# Mutational analysis of a minibinder against a Cupriavidus porin

The target is a porin from Cupriavidus.

Target sequence: MRRTQYAAAAAGALAFQIFGAHAQSAVTLYGLTDVFLGSVKNSGAPARTSVLNNGGMTTSYFGLRGREDLGAGMGAFFALESYLRMDSGSSGRFTGDPLFARGAYVGLDGDFGKIALGRNANPYFVSTLSFNAFRDSFTFSPMMLHTFIASGLGKPSIQGDTAWSNSVLYTTPSWGGLTGNVIYALGESPGHSGQGSYGANITYAGGKFSATLAAQYVAIAPLFNNGATTQKAIQAGISYDFVVTKLFAQYQYANSNNTLRDNTYSLGASTPVGAGNVLIAWAHTARSFTGTESQRRNTASVGYDYFLSKRTDVYINYMYDKVSGLATGNSFGLGIRHRF

Starting binder sequence: KKKRKIKVSLTPEDIWLYFGGWGIKPSESDALRLGRTLAFRQFLDEVDDDDENADEILAVYERLYEKKKKKRIANGGDFFNPDLDEDEEEEFEE

Structure prediction before any mutation:
């Protein structure tokens, strides 16, 4: 009876052996490939780039994971996940990205919840992607663009990576739809051992309503007297499923070194149409430096994501992008995504 | 007296591939919306465009997918629970 559960965890794995009924870890190879043909120009970019590019809806990746049943409701697990660029075959999100930049962890689960050690996606990032219509699209989600991508504003609202190395992640059991996560990471910047980053979220999912609250503190080691970057951030998000459409709203505040402050607002909708969803999203960031507003950004996207099977979808997306004082940008993508 | 057997399958791998890239437990809302998309996809694959019962058959697909998704979510996202592997099915009289 439990063979189907272990088969789902197999990648490069030992075959289940009915006759040799030993407790063998099943290892699953899994991943996602996403390629789009597009024309991309963020606000203020010097030129329009027409591209065959990676990850219009999701950054392509592959991974290996497994779980060993230790008995008494407890298990050991691991995951290794590697980003790749489908347009070139290169590893990583960019040159120099670690091989397992998406995740590399080992841990235990049980009645206490789950604890994972290694390189873990941080809860703030997970809350961010969960409460917008384009989810973790770094190309076409206005919220992800404002929060994590440096283009347009010079610096994204959130400093540091979406996954943290040298980290411990604890996830609570689910209590009536409520789940909490806490993460701690030691700083790895040269010259400053012991500077750490930490964060937490709580997420409620009940019926048609979902909500999250997340916060994090990021410490980036100083470069001599050039100043360390320390950042505090807090985010709230809600979604409500009206059946005919699902609506999303998010708010985020980020404060870097008590001098650079961002307020970000986002709204979105996902509307089922046939075997797909029409997606719309908007984000607005007001950035101030030393108490004076210095920039505003407005970004809006619309798209249609159509499923050809349980594993394959095609999409068409458009994005408008405007930073105050810079030239308007717009982007378009037509792509295909396959999950294995 | 014509009967059509309508059968849907939603495995732990299906749910994991759709939501599990970040270890996120799906909400009931996520289940309903995924179910509608997959129901319509399967309907397009398995039912002729000109079937006189098309709307009623689509409703059966939607109901079965919603039921299957709710069962998996209600069990805390236990993707390895074999009691949840069985397909949902319903006979439809044409």

All structures here are computed, and every effect on binding is a prediction drawn from them rather than a measurement.

## 1. Trp16Phe/Glu62Gln

Trp16, in the binder's first helix, rests against target Arg65, while Glu62, in its third, has no lasting contact. For this variant, the predicted strength of binding grows, and it becomes the parent sequence. Phe16 keeps the Arg65 contact and also reaches target Tyr30, while Gln62 stays off the interface. The smaller ring may fit better, although neither mutation is tested alone.

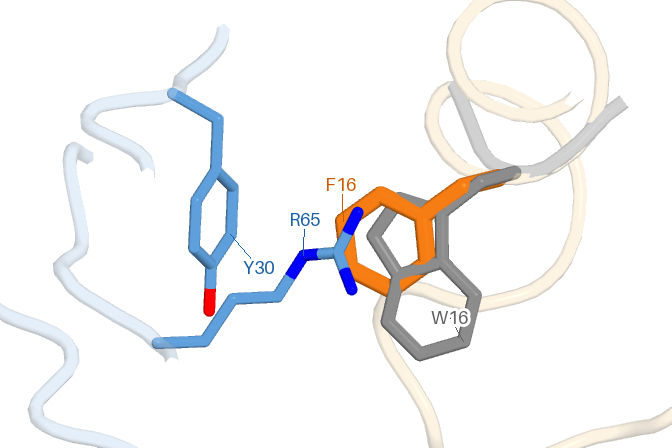
Trp16Phe beside target Tyr30 and Arg65, with the old side chain gray, the new one orange and target residues blue. Each close-up shows one of several predicted models, with close polar atoms joined by dashes; a bond that most other predictions lack is treated as absent in the text.

## 2. Phe16Gly/Ser29Leu

Phe16 lies against target Tyr30 and Arg65, and Ser29, in the binder's second helix, hydrogen-bonds to target Asp241 and Lys246. Predicted binding moves sharply downward, and the parent stays. No reliable complex emerges. Glycine removes the ring and can loosen a helix, while leucine cannot replace serine's hydrogen bonds; either could be responsible.

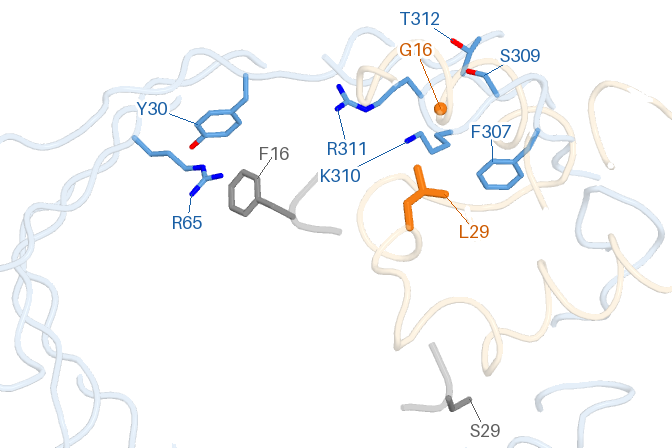
Ser29Leu/Phe16Gly laid onto the earlier pose, with target residues including Tyr30, Arg65 and Lys310.

## 3. Asp14Trp/Thr37Trp

Asp14, in the first helix, forms salt bridges with target Lys310 and Arg311. Thr37, in the second, meets target Ala275 and Phe307. The mutations are predicted to make the design bind much worse, and are dropped. Its placement becomes uncertain, plausibly through lost charge pairing or crowding at position 37.

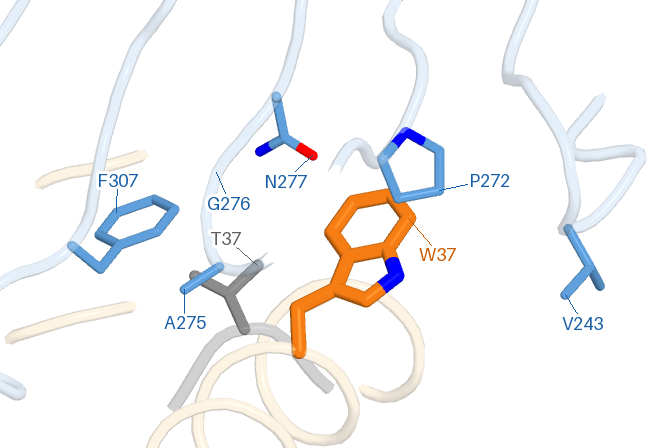
Thr37Trp among target residues including Pro272, Ala275 and Phe307.

## 4. Leu17Glu/Leu44Val/Phe80His

Leu17, in the first helix, nestles among target Tyr30, Arg311, Arg339 and Phe340. Leu44, in the second, grazes target Ala275 and Tyr306, and loop residue Phe80 touches target Arg65. The change severely hurts modelled binding and is discarded. With no dependable pose, the cause is unclear, but charged glutamate may poorly replace leucine's nonpolar contacts.

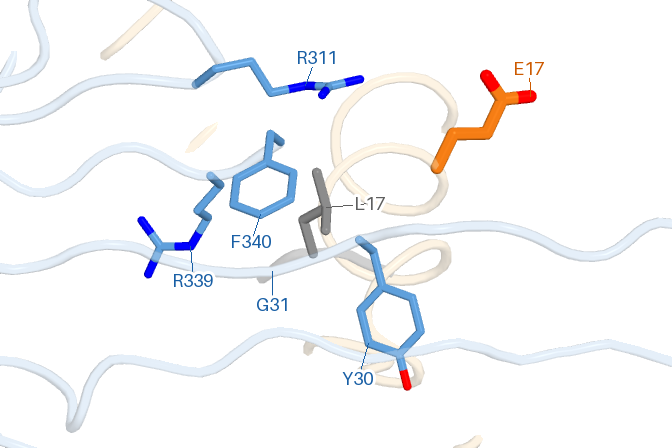
Leu17Glu laid onto the earlier pose, near target Tyr30, Arg311, Arg339 and Phe340.

## 5. Leu17Trp/Glu28Ala/Thr37Ser

Leu17 occupies the site beside target Phe340, while in the second helix Glu28 touches target Gly207 and Thr37 meets target Ala275 and Phe307. Relative to the parent, which is retained, these mutations greatly lower predicted affinity. The binder cannot be placed with confidence. Tryptophan may be too large at 17, and serine lacks threonine's methyl group, but the effects cannot be separated.

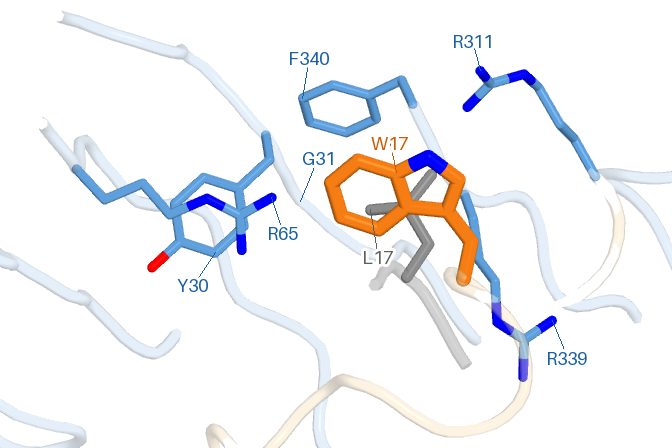
Leu17Trp among target residues including Tyr30, Arg339 and Phe340.

## 6. Leu34Ala/Leu44His

In the second helix, Leu34 has no persistent target contact and Leu44 only brushes target Ala275 and Tyr306. The expected strength of binding shrinks greatly, so the parent stands. No convincing pose remains, which such marginal contacts do not explain. These leucines might support the binder's own fold.

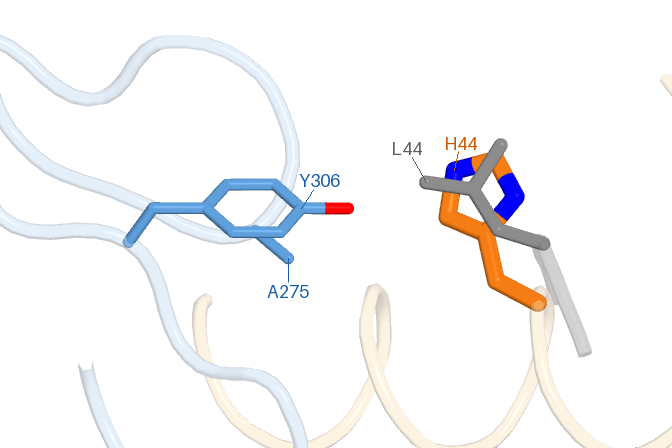
Leu44His beside target Ala275 and Tyr306.

## 7. Tyr18Arg/Lys69Val

Tyr18, in the first helix, leans on target Phe307, and Lys69, in the third, makes no regular contact. Predicted binding moves upward, giving a new parent. Arg18 keeps the Phe307 contact but approaches the like charges of target Arg337 and Arg339, while Val69 remains off the interface. Binder Leu38 gains contact with Phe307, and Ser29 loses its bond to target Lys246. These contacts offer no clear explanation for the gain.

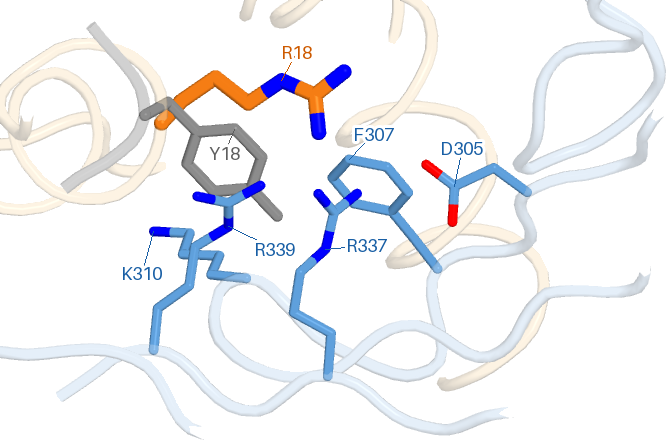
Tyr18Arg near target Phe307, Arg337 and Arg339.

## 8. Glu13Arg/Gly21Lys

Glu13, in the first helix, pairs with target Arg65, and the backbone of loop residue Gly21 hydrogen-bonds to target Arg102. The design is predicted to bind worse with these mutations, which are set aside. Arg13 bonds to the backbone of target Leu29 and Phe340 but sits near positively charged target Arg311. Lys21 trades the Arg102 bond for a salt bridge with target Asp136. Repulsion and the lost interactions may outweigh the new ones.

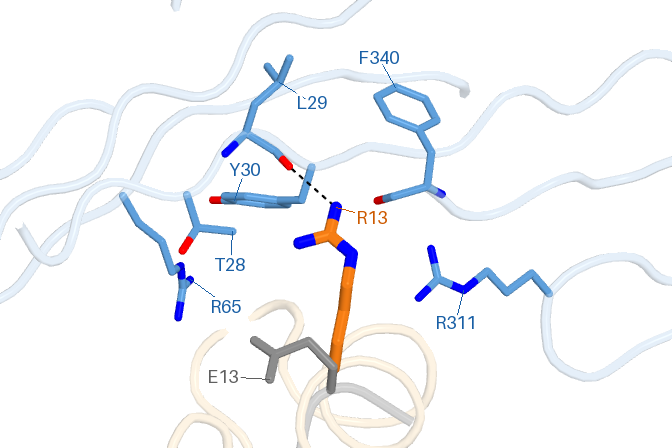
Glu13Arg among target residues including Leu29, Arg65, Arg311 and Phe340.

## 9. Leu10Tyr/Arg18Tyr/Leu38Tyr

Loop residue Leu10 has no stable contact, Arg18 touches target Phe307 near Arg337 and Arg339, and Leu38, in the second helix, meets target Phe307 and Lys310. The change helps predicted binding and is carried forward. Tyr10 skims Lys310, and the restored Tyr18 lies against Phe307 and Arg339. Tyr38 keeps leucine's contacts and adds a hydrogen bond to the Lys310 backbone. That bond and relief of repulsion at 18 may both contribute.

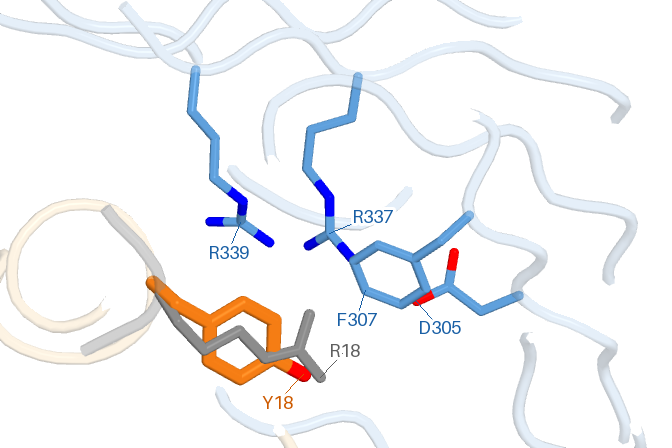
Arg18Tyr beside target Asp305, Phe307, Arg337 and Arg339.

## 10. Phe16Leu/Arg33Gln

Phe16 contacts target Tyr30 and Arg65. Arg33, in the second helix, forms a salt bridge with target Asp241 and a hydrogen bond to target Ser270, close to Lys246. Against the parent, predicted affinity falls steeply, and the variant is abandoned. The model finds no trustworthy arrangement, perhaps because leucine lacks an aromatic face or glutamine lacks the charge to pair with Asp241.

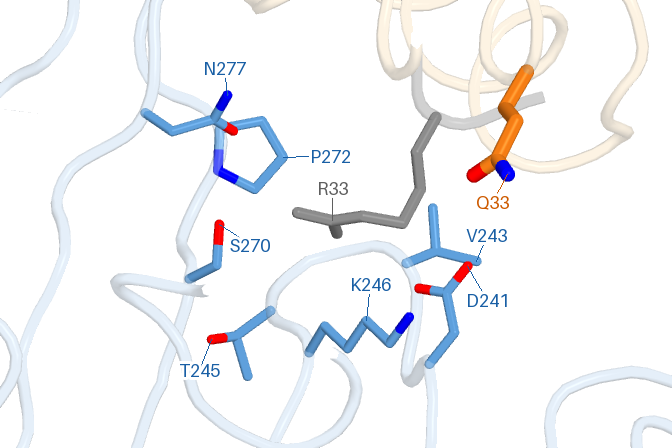
Arg33Gln laid onto the earlier pose, near target Asp241, Lys246 and Ser270.

## 11. Glu13Gly/Tyr38His

Glu13 now only grazes target Arg311, while Tyr38 contacts target Phe307 and bonds to the Lys310 backbone. Computed binding strength shrinks markedly, and the parent is kept. Gly13 still grazes Arg311, and His38 retains the surface contacts without the hydrogen bond. Since Leu38 also lacked that bond, its loss may be only part of the reason; glycine could also destabilize the first helix.

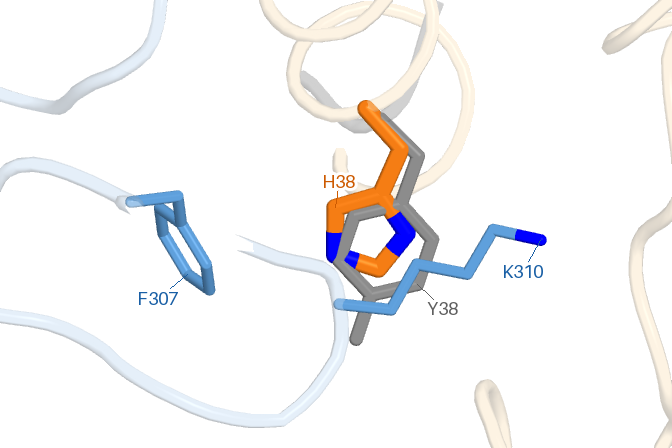
Tyr38His beside target Phe307 and Lys310.

## 12. Ser27Asp/Arg33Leu

Loop residue Ser27 lightly touches target Ala205, and Arg33 engages target Asp241 and Ser270. Predicted binding turns strongly downward, leaving the parent unchanged. In a shifted pose, Asp27 bonds to target Ser210 and pairs with Lys246, while Leu33 touches only target Pro272. As with glutamine at 33, losing the Asp241 salt bridge is a plausible cause, and the new pairing apparently cannot compensate.

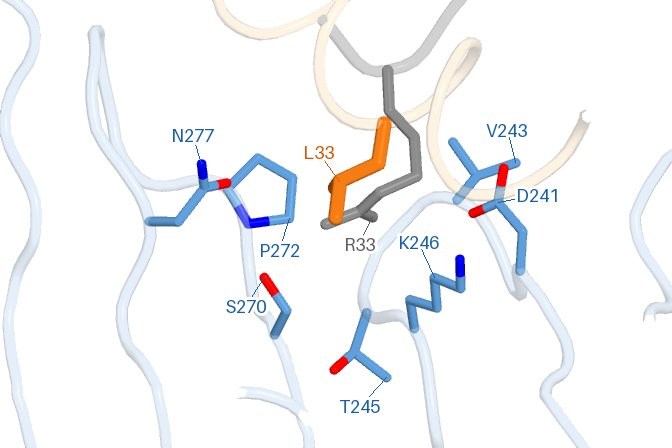
Arg33Leu among target residues including Asp241, Ser270 and Pro272.

## 13. Ser29Thr/Arg41Phe

Ser29 hydrogen-bonds to target Asp241. Further along the second helix, Arg41 lies against target Ala275, Leu308 and Ser309 and bonds to Tyr306 and the Phe307 backbone. The mutated design is expected to bind far worse and is not retained. The binder moves, with Thr29 bonding to target Gly207 instead. Phe41 touches target Phe307, Leu308 and Ser309 but cannot supply arginine's hydrogen bonds, which may help hold the helix in position.

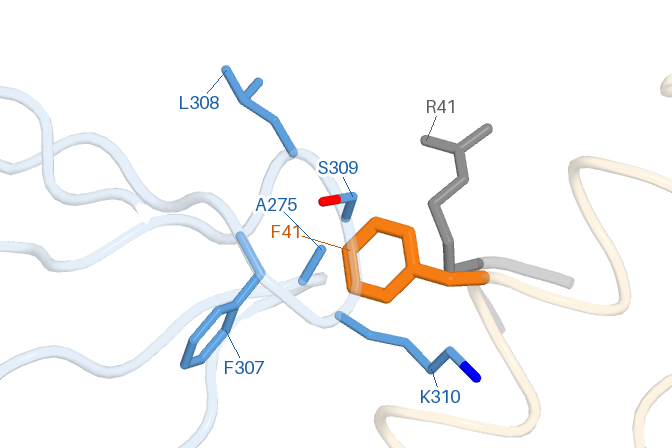
Arg41Phe with the old binder laid onto the new pose, near target Ala275, Phe307, Leu308 and Ser309.

## 14. Leu17Asp/Trp22Tyr

Leu17 contacts target Arg311, Arg339 and Phe340. Loop residue Trp22 sits among target Arg102, Ala121, Phe125 and Leu129 and bonds to Asp136. The change badly hurts predicted binding and is rejected. Tyr22 preserves most of these contacts, though not Ala121. Asp17 leaves leucine's site to pair with target Arg65, the pose shifts, and binder Phe16 loses its partners. Together with the glutamate and tryptophan variants, this suggests that position 17 suits a medium-sized nonpolar residue.

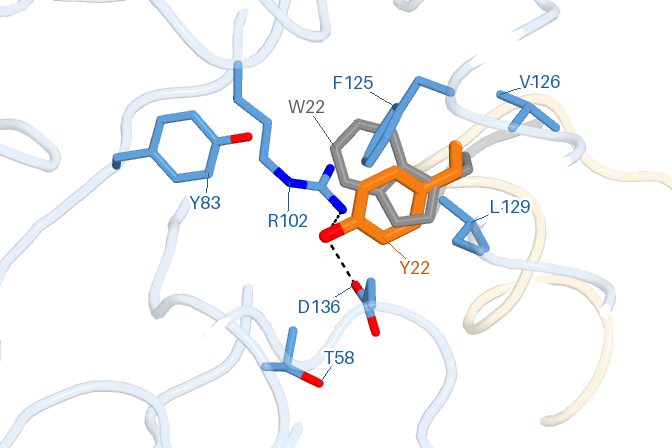
Trp22Tyr among target residues including Arg102, Phe125, Leu129 and Asp136.

## The resulting design and what the target favors

The best design comes from step 9 and carries Leu10Tyr/Trp16Phe/Leu38Tyr/Glu62Gln/Lys69Val. It has a confidently modelled interface and is predicted to bind far better than the starting sequence.

Final binder sequence: KKKRKIKVSYTPEDIFLYFGGWGIKPSESDALRLGRTYAFRQFLDEVDDDDENADEILAVYQRLYEKKVKKRIANGGDFFNPDLDEDEEEEFEE

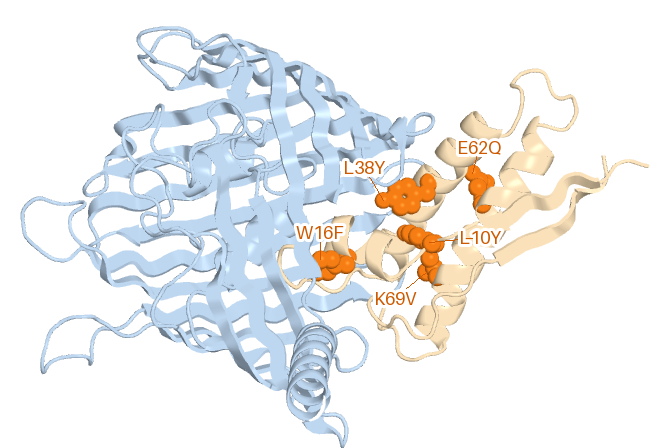
The final complex, with the target pale blue, the binder pale orange and side chains that differ from the start as orange spheres.

Because the mutations come in combinations, preferences at individual positions remain inferences. In the binder's first helix, the predictions favor an acid at 14 for target Lys310 and Arg311, phenylalanine at 16 against target Tyr30 and Arg65, and leucine at 17 beside target Phe340. Tyrosine suits 18, although arginine is tolerated. In the following loop, Gly21 bonds to target Arg102, and Trp22 covers target Phe125 and Leu129.

In the second helix, the predictions favor serine at 29 and arginine at 33 for target Asp241, threonine at 37 against target Ala275 and Phe307, tyrosine at 38 for the target's Lys310 backbone, and arginine at 41 for hydrogen bonds to target Tyr306 and Phe307. They argue against glycine in the first helix, acids at 17, tryptophan at 14, 17 or 37, uncharged residues at 33 or 41, and replacing Leu34 and Leu44 together. New salt bridges appear to be poor compensation for losing established contacts.